# Reshaping a minibinder against GrpE

The target is protein GrpE: MFNKKKNNDKEENIMNPENTSENTAENVENTDAPAVETEQATELSAEEKLQAEVQQLNDKYLRLYAEFDNYKRRTQKERVELLQTAGKDVIVSLLPVLDDFNRALKAMETATEVAPVKEGILLVSTKLKNTLAQKGLKDVESINQPFNTDFHEAITNIPAPSEDLKGKVIDEVEKGYTLNDNVIRFAKVVVGA

The starting binder is: GPKKAMKIFKRIADRLMQALAKILMKFFKRQEELEEEYDDGDIDDDDFDAKMDELEFEMEILADLLEDFAEDLFDALEEAEDQ

Predicted starting complex, target first:
Amino acid sequence: MFNKKKNNDKEENIMNPENTSENTAENVENTDAPAVETEQATELSAEEKLQAEVQQLNDKYLRLYAEFDNYKRRTQKERVELLQTAGKDVIVSLLPVLDDFNRALKAMETATEVAPVKEGILLVSTKLKNTLAQKGLKDVESINQPFNTDFHEAITNIPAPSEDLKGKVIDEVEKGYTLNDNVIRFAKVVVGA
Amino acid sequence: GPKKAMKIFKRIADRLMQALAKILMKFFKRQEELEEEYDDGDIDDDDFDAKMDELEFEMEILADLLEDFAEDLFDALEEAEDQ
Repeated sequence: MFNKKKNNDKEENIMNPENTSENTAENVENTDAPAVETEQATELSAEEKLQAEVQQLNDKYLRLYAEFDNYKRRTQKERVELLQTAGKDVIVSLLPVLDDFNRALKAMETATEVAPVKEGILLVSTKLKNTLAQKGLKDVESINQPFNTDFHEAITNIPAPSEDLKGKVIDEVEKGYTLNDNVIRFAKVVVGA
Repeated sequence: GPKKAMKIFKRIADRLMQALAKILMKFFKRQEELEEEYDDGDIDDDDFDAKMDELEFEMEILADLLEDFAEDLFDALEEAEDQ
């Protein structure tokens, strides 16, 4: 739930930025009035609904960006020294989104899915991970690795499919992460016994 | 199929949006609380500045996400829909 008005009303700020985000949001809803009702109206209607959903997401992002710009102009300027420990809570709150991307990519691995959707998901997931990696986020290695309680949490053991997999991670149910070499989430794994 | 895969992609994008919005809302609430603590005299100038720097660092993560991949997210959604 957004309570943006409190922040805007309380800050004496030289910037109440008239930015492109609000105009873009307005334009997005009004620019392409759903125009054509034809015999392909069912597919055009479905495509119009998908386009509207994309526009709604774009509008939300532009509003978030505008709110961020307003904050930067109303608060202290950039500091010479940034505190890295402050980023942990933000990064941890984004891990469920990374999990959703990973789950979707796994589900599409064996499907006859259209490659463009999988490619789009992979592109966005990779960019999100790279942005977080610049802040120190790294994956925990799990599959085919020896089980290690420093990084892994076993949810179950199964008979190893082969002798060389005994004591090793067979499957990764939830990906683990480190932030600046500190484990912020253990990988949840299945171990070969 | 393709329509189900597209619905999944849109759902994840919406969840990302909701997570970012939640981060922003928590940030403004924390900023308001911190300003109130400072005005009440509960923290001094150095503590206030240090905590504001922590909040600024958190917002820079959000800014990188919005600036670095927001257009690519929407481009990827449109590209996938058009296929």

Every structure and every effect on binding here is a computational prediction, not a measurement.

## The binder's first helix and nearby sites

Binder F9 nestles among target V117, G120, I121 and V124, and binder L24 meets target L64 and E67. With F9->M + L24->D, how would the binder fare against the reference, the best design so far?

Result: Likely far worse. No reliable bound arrangement emerges. Losing a ring from a hydrophobic patch or placing an acid near target E67 could each be responsible.

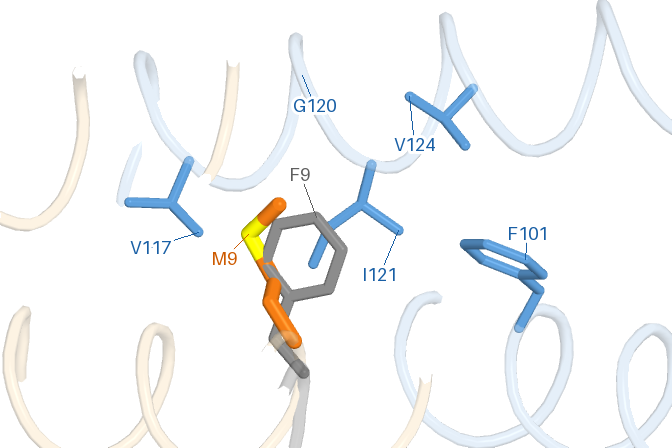
F9->M among target F101, V117, I121 and V124, with the old side chain gray, the new one orange and target residues blue. Dashes in these pictures mark polar contacts in a single prediction; the text follows the consensus of the predictions, so the two can differ.

Binder F27 rests against target Y71, while binder L55 has no lasting partner. How would F27->I + L55->K change the interaction?

Result: It likely wouldn't change it. Neither new residue holds a target contact, and the binder shifts. The ring pairing with Y71 appears dispensable.

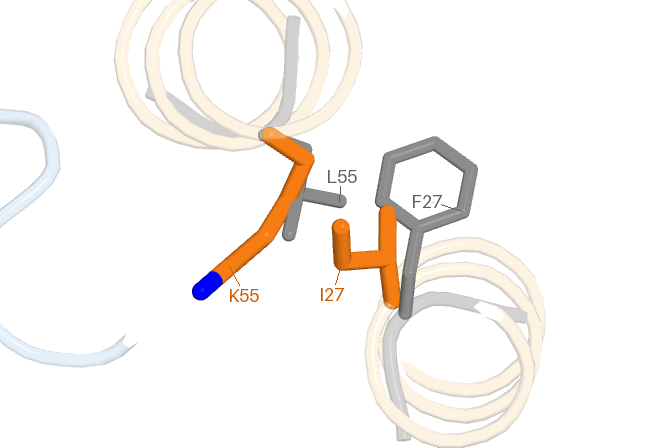
F27->I + L55->K, with no target residue near enough to draw.

Binder A5 sits against target M108 and V117, and binder A50 makes no regular contact. Does A5->Q + A50->L give GrpE a stronger partner?

Result: No, a much weaker one is predicted. Q5 keeps both neighbours and L50 reaches target L82, but the binder moves and its I8 leaves M108. Glutamine may be too bulky for this snug spot, though the two effects cannot be separated.

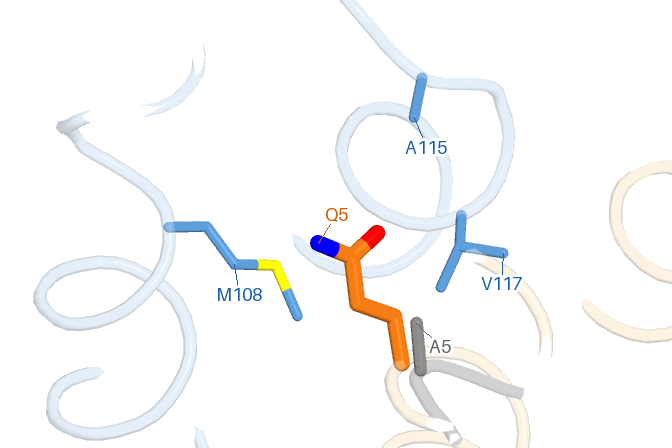
A5->Q beside target M108, A115 and V117.

## The second helix and the chain ends

Binder E81 grazes target E47, L50, Q51 and V54, and binder Q83 leans on target P116. Is E81->W + Q83->S bad news for binding?

Result: Yes, the prediction is very bad news. The mutant cannot be placed with confidence, and these light original contacts do little to explain why.

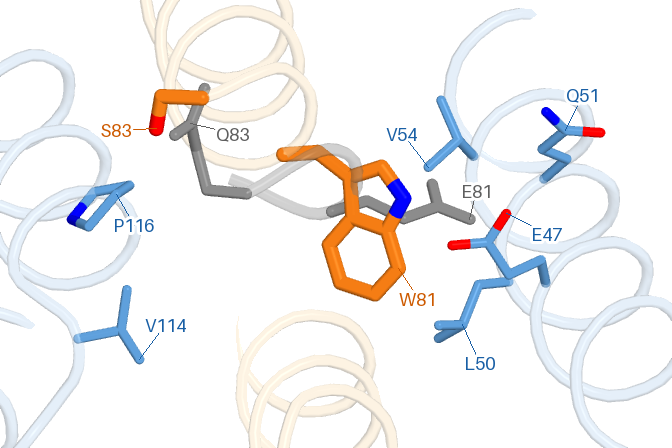
E81->W + Q83->S overlaid on the earlier pose, near target E47, L50, V54 and P116.

Binder M59 contacts target F68 and Y71, and binder A63 also meets F68. Is binding lower or higher after M59->I + A63->K?

Result: Lower, as modelled. I59 retains only F68, K63 finds no stable partner, and binder F27 loses Y71 as the pose moves. Reduced cover of these target rings may be the cost.

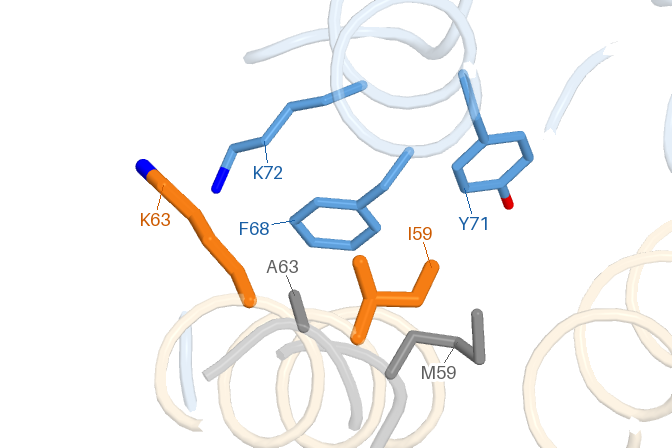
M59->I + A63->K near target F68, Y71 and K72.

Binder E32 has no consistent target contact, and binder L73 lies against target V124. Would E32->T + L73->F be a stronger or weaker candidate?

Result: Much weaker, it seems. T32 remains unengaged, while F73 adds target F101 and the binder repositions. The larger ring may disturb an already close fit, or threonine, a poor helix former, may unsettle the binder.

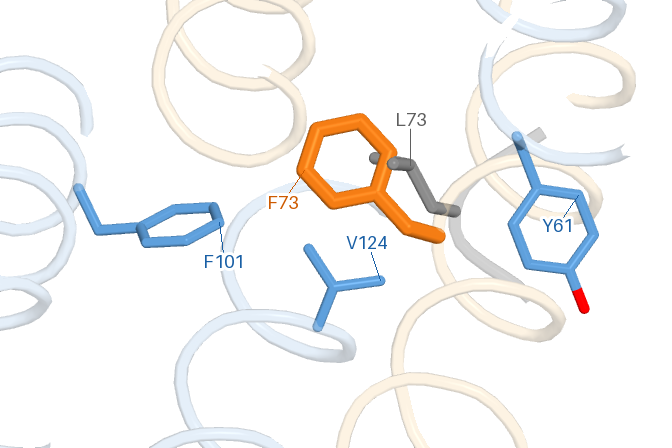
L73->F among target Y61, F101 and V124.

Binder L77 just brushes target L57, and binder E81 skims the target stretch from E47 to V54. How would a binder carrying L77->Y + E81->L fare?

Result: Likely far worse than the reference. No dependable complex is predicted. The faint original contacts leave the cause unclear.

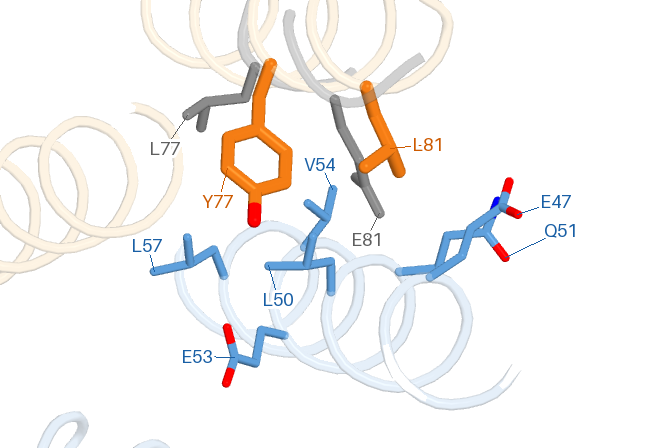
L77->Y + E81->L near target E47, L50, V54 and L57.

Binder G1 lightly touches target E113, and binder L65 presses against target T131. What would G1->M + L65->E do to the interaction?

Result: It is expected to weaken it greatly, leaving no trustworthy pose. A charge at the close-fitting position 65 is a plausible cause, although it is not tested alone.

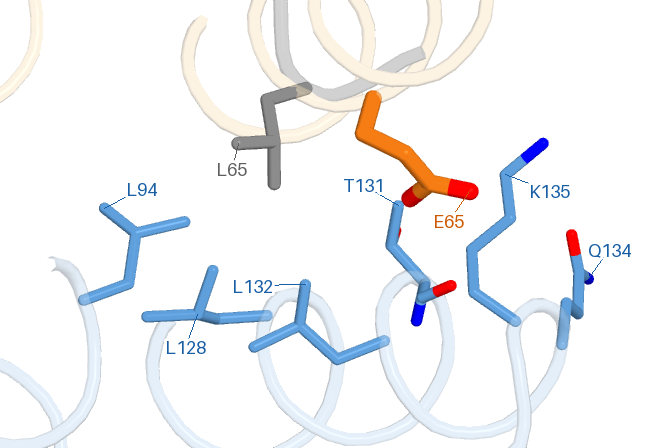
L65->E overlaid on the earlier pose, near target L94, L128, T131 and L132.

Binder L66 fits against target Y61, L64 and F68, and binder L77 only skirts target L57. Does L66->E + L77->W make a stronger partner?

Result: No, a far weaker one in the prediction. E66 keeps only Y61, W77 has no lasting contact, and the pose shifts. Glutamate probably suits these nonpolar neighbours poorly, but both mutants with a ring at 77 fare badly, so that position is also suspect.

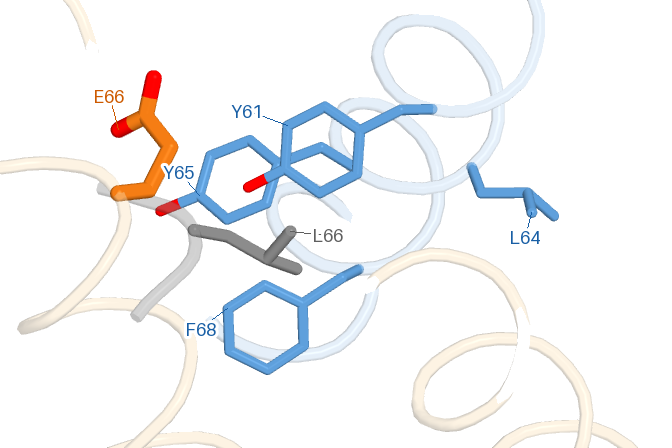
L66->E beside target Y61, L64, Y65 and F68.

## Around target F101, K127 and the L50–Y71 stretch

Binder I12 touches target D100 and F101, and binder D72 forms a salt bridge with target K127. Is I12->V + D72->T bad news for binding?

Result: No, it is predicted to be good news, and this mutant becomes the reference. V12 keeps both partners, and T72 trades the salt bridge for contact with target L123, V124 and K127. The binder resettles, bringing its L16 against F101. Threonine's methyl group may suit this largely nonpolar surface, though the credit belongs to the pair.

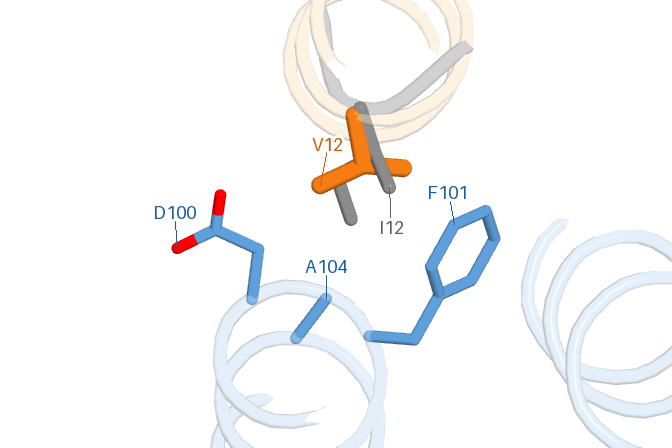
I12->V beside target D100, F101 and A104.

Binder E78 and E81 both lie near target E47, with E81 close enough for like charges to repel. Is binding lower or higher with E78->L + E81->W?

Result: Lower, by the prediction. W81 meets target E47, L50 and Q51, and L78 has no regular partner. The pose shifts and binder L16 loses F101, which may outweigh relief of the repulsion.

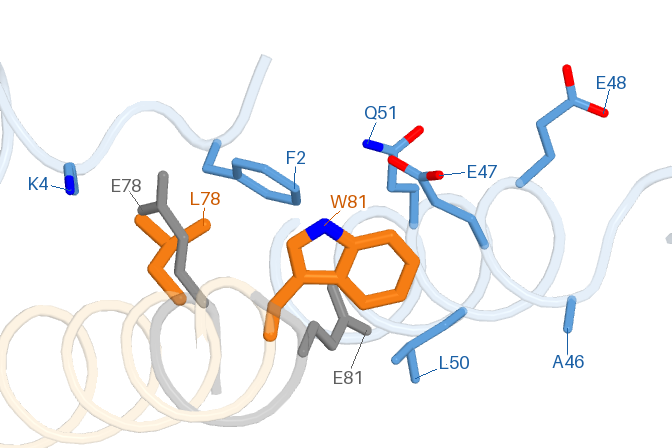
E78->L + E81->W near target E47, L50 and Q51.

Binder L24 now contacts target L57 and K60, and binder E56 glances off target R79. Is L24->Q + E56->W a stronger or weaker candidate?

Result: Neither; it seems equivalent. Q24 keeps only faint contacts, while W56 lies against target L64, F68 and Y71. Gain and loss may cancel, or this surface may matter little.

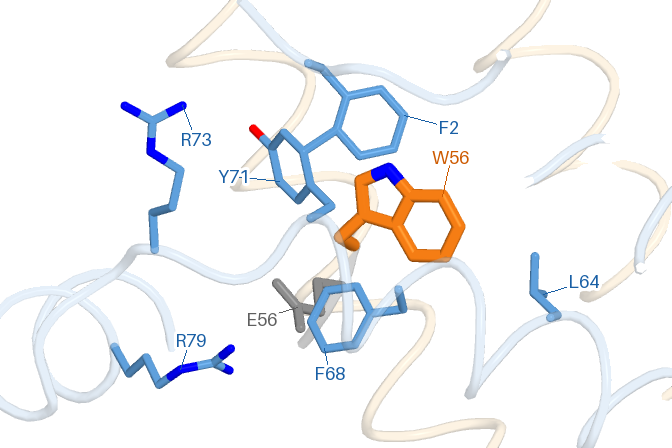
E56->W near target L64, F68, Y71 and R79.

Binder L65 meets target T131, and binder F74 now covers target L50, Q51 and V54. How would L65->N + F74->V compare with the reference?

Result: Likely worse. N65 hardly reaches T131, V74 keeps only V54, and the binder moves. Both replacements give up hydrophobic surface, so either could account for the decline.

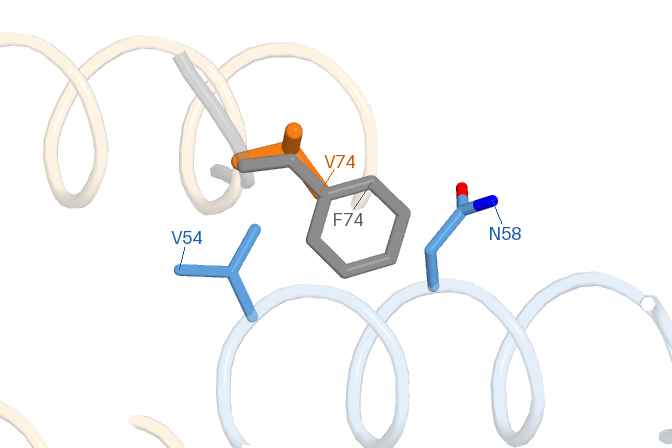
F74->V beside target V54 and N58.

Binder E58 lies against target G87 and V90, and binder F69 against target V124, K127 and L128. How would E58->S + F69->V change the interaction?

Result: It is predicted to strengthen it, so both replacements join the reference. S58 only brushes its neighbours, and V69 keeps K127 and L128. In the adjusted pose, binder L65 also reaches target L94. Smaller side chains may let the helix seat better, though neither is tested alone.

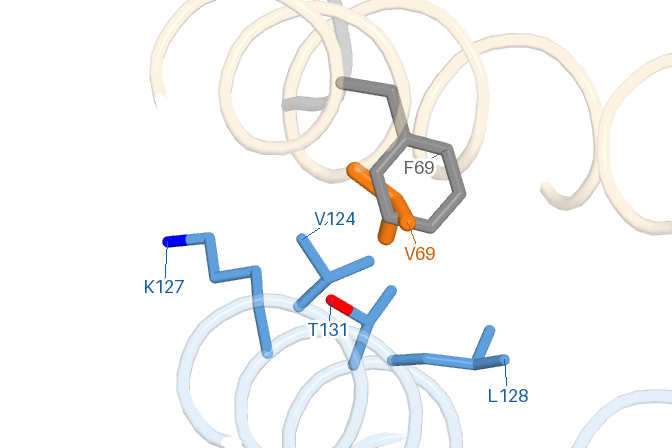
F69->V among target V124, K127, L128 and T131.

## Near target M108, L94 and K135

Binder A5 is now tucked against target M108, V114 and V117, and binder M6 grazes V117. Does A5->M + M6->A yield a stronger partner?

Result: No, a weaker one is expected. M5 loses V114, while A6 still grazes V117. Together with the earlier glutamine mutant, this suggests limited room at position 5, even for a nonpolar chain.

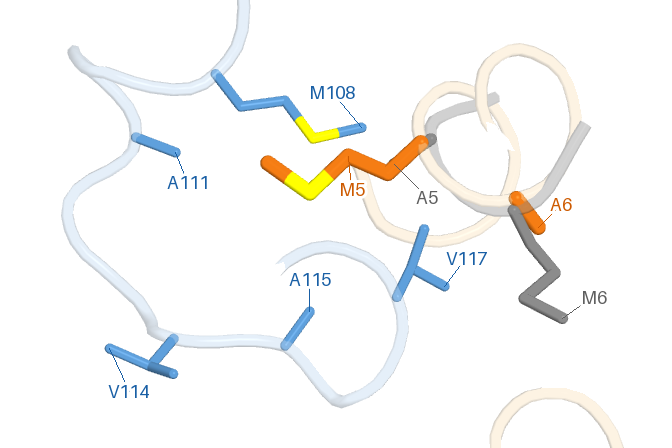
A5->M + M6->A near target M108, V114 and V117.

Binder A19 scarcely reaches target L94 and V97, and binder V69 contacts target K127 and L128. Is A19->Q + V69->I bad news?

Result: No, the prediction is neither good nor bad. Q19 meets target S93, L94 and V97 and hydrogen-bonds to the S93 backbone, while I69 keeps the same partners. The new bond may merely repay the cost of taking glutamine out of water.

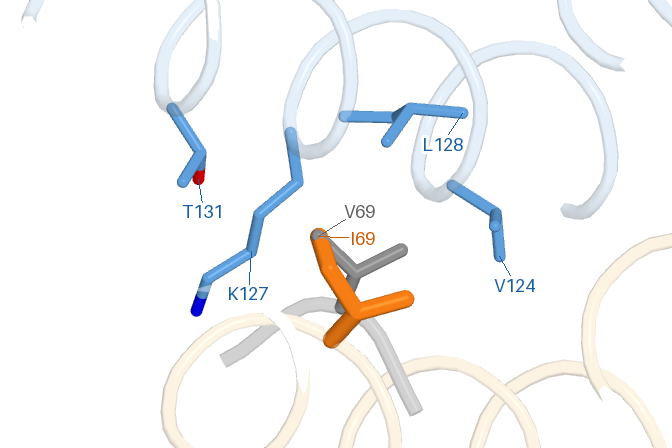
V69->I among target V124, K127, L128 and T131.

Binder A5 faces target M108, V114 and V117, and binder L65 spans target L94 and T131. Is binding lower or higher after A5->D + L65->G?

Result: Far lower, as computed, with no credible bound pose. Aspartate would put a charge among hydrophobic residues, and glycine removes a contacting side chain while loosening the helix. Either could be enough.

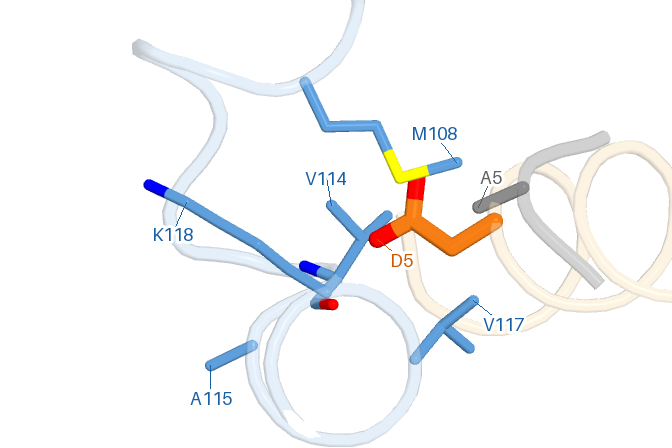
A5->D overlaid on the earlier pose, near target M108, V114 and V117.

Binder F57 rests on target L83, and binder D64 pairs with target K135. Is F57->M + D64->E a stronger or weaker candidate?

Result: Neither; it appears equivalent. M57 touches target L82 as well as L83, and E64 preserves the salt bridge. Each replacement keeps the relevant chemistry, which probably explains the tie.

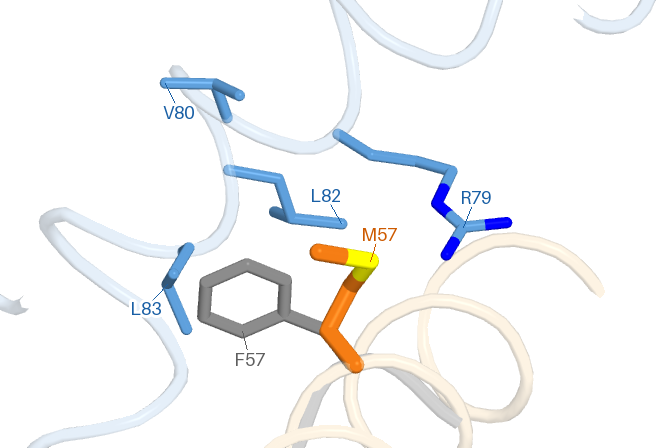
F57->M near target R79, L82 and L83.

## What GrpE wants from a binder

The best design carries I12->V + E58->S + F69->V + D72->T and is predicted, with a confidently modelled interface, to bind better than the start: GPKKAMKIFKRVADRLMQALAKILMKFFKRQEELEEEYDDGDIDDDDFDAKMDELEFSMEILADLLEDVAETLFDALEEAEDQ

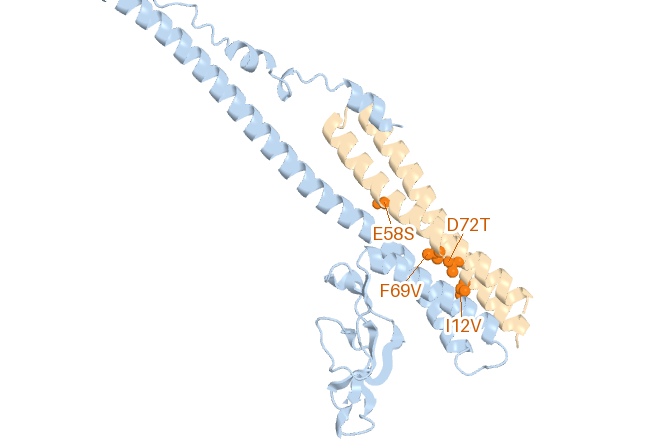
The final complex, with the target pale blue, the binder pale orange and the changed side chains as orange spheres.

The predictions favor two helices laid against a mostly hydrophobic target surface. On the binder's first helix, small A5 and nonpolar I8 meet target M108, aromatic F9 covers target V117 to V124, V12 and L16 meet target F101, and I23 reaches target V90 and L94. On the second, binder I61, L65 and L73 supply aliphatic contacts with target V90, L94 and V124 respectively.

Compact side chains are favored beside target K127: valine or isoleucine at binder 69 and threonine at 72. Binder 57 accepts phenylalanine or methionine against target L83. Charge fits at the rim, where binder R15 pairs with target D100 and either acid at binder 64 pairs with target K135.

The predictions argue against larger or charged residues at binder 5, polar residues or glycine at 65, and rings at 73, 77 or 81, although each warning comes from paired replacements. Extra contacts with the target's L50–Y71 stretch bring no evident predicted benefit, and the best design has no firm contact there.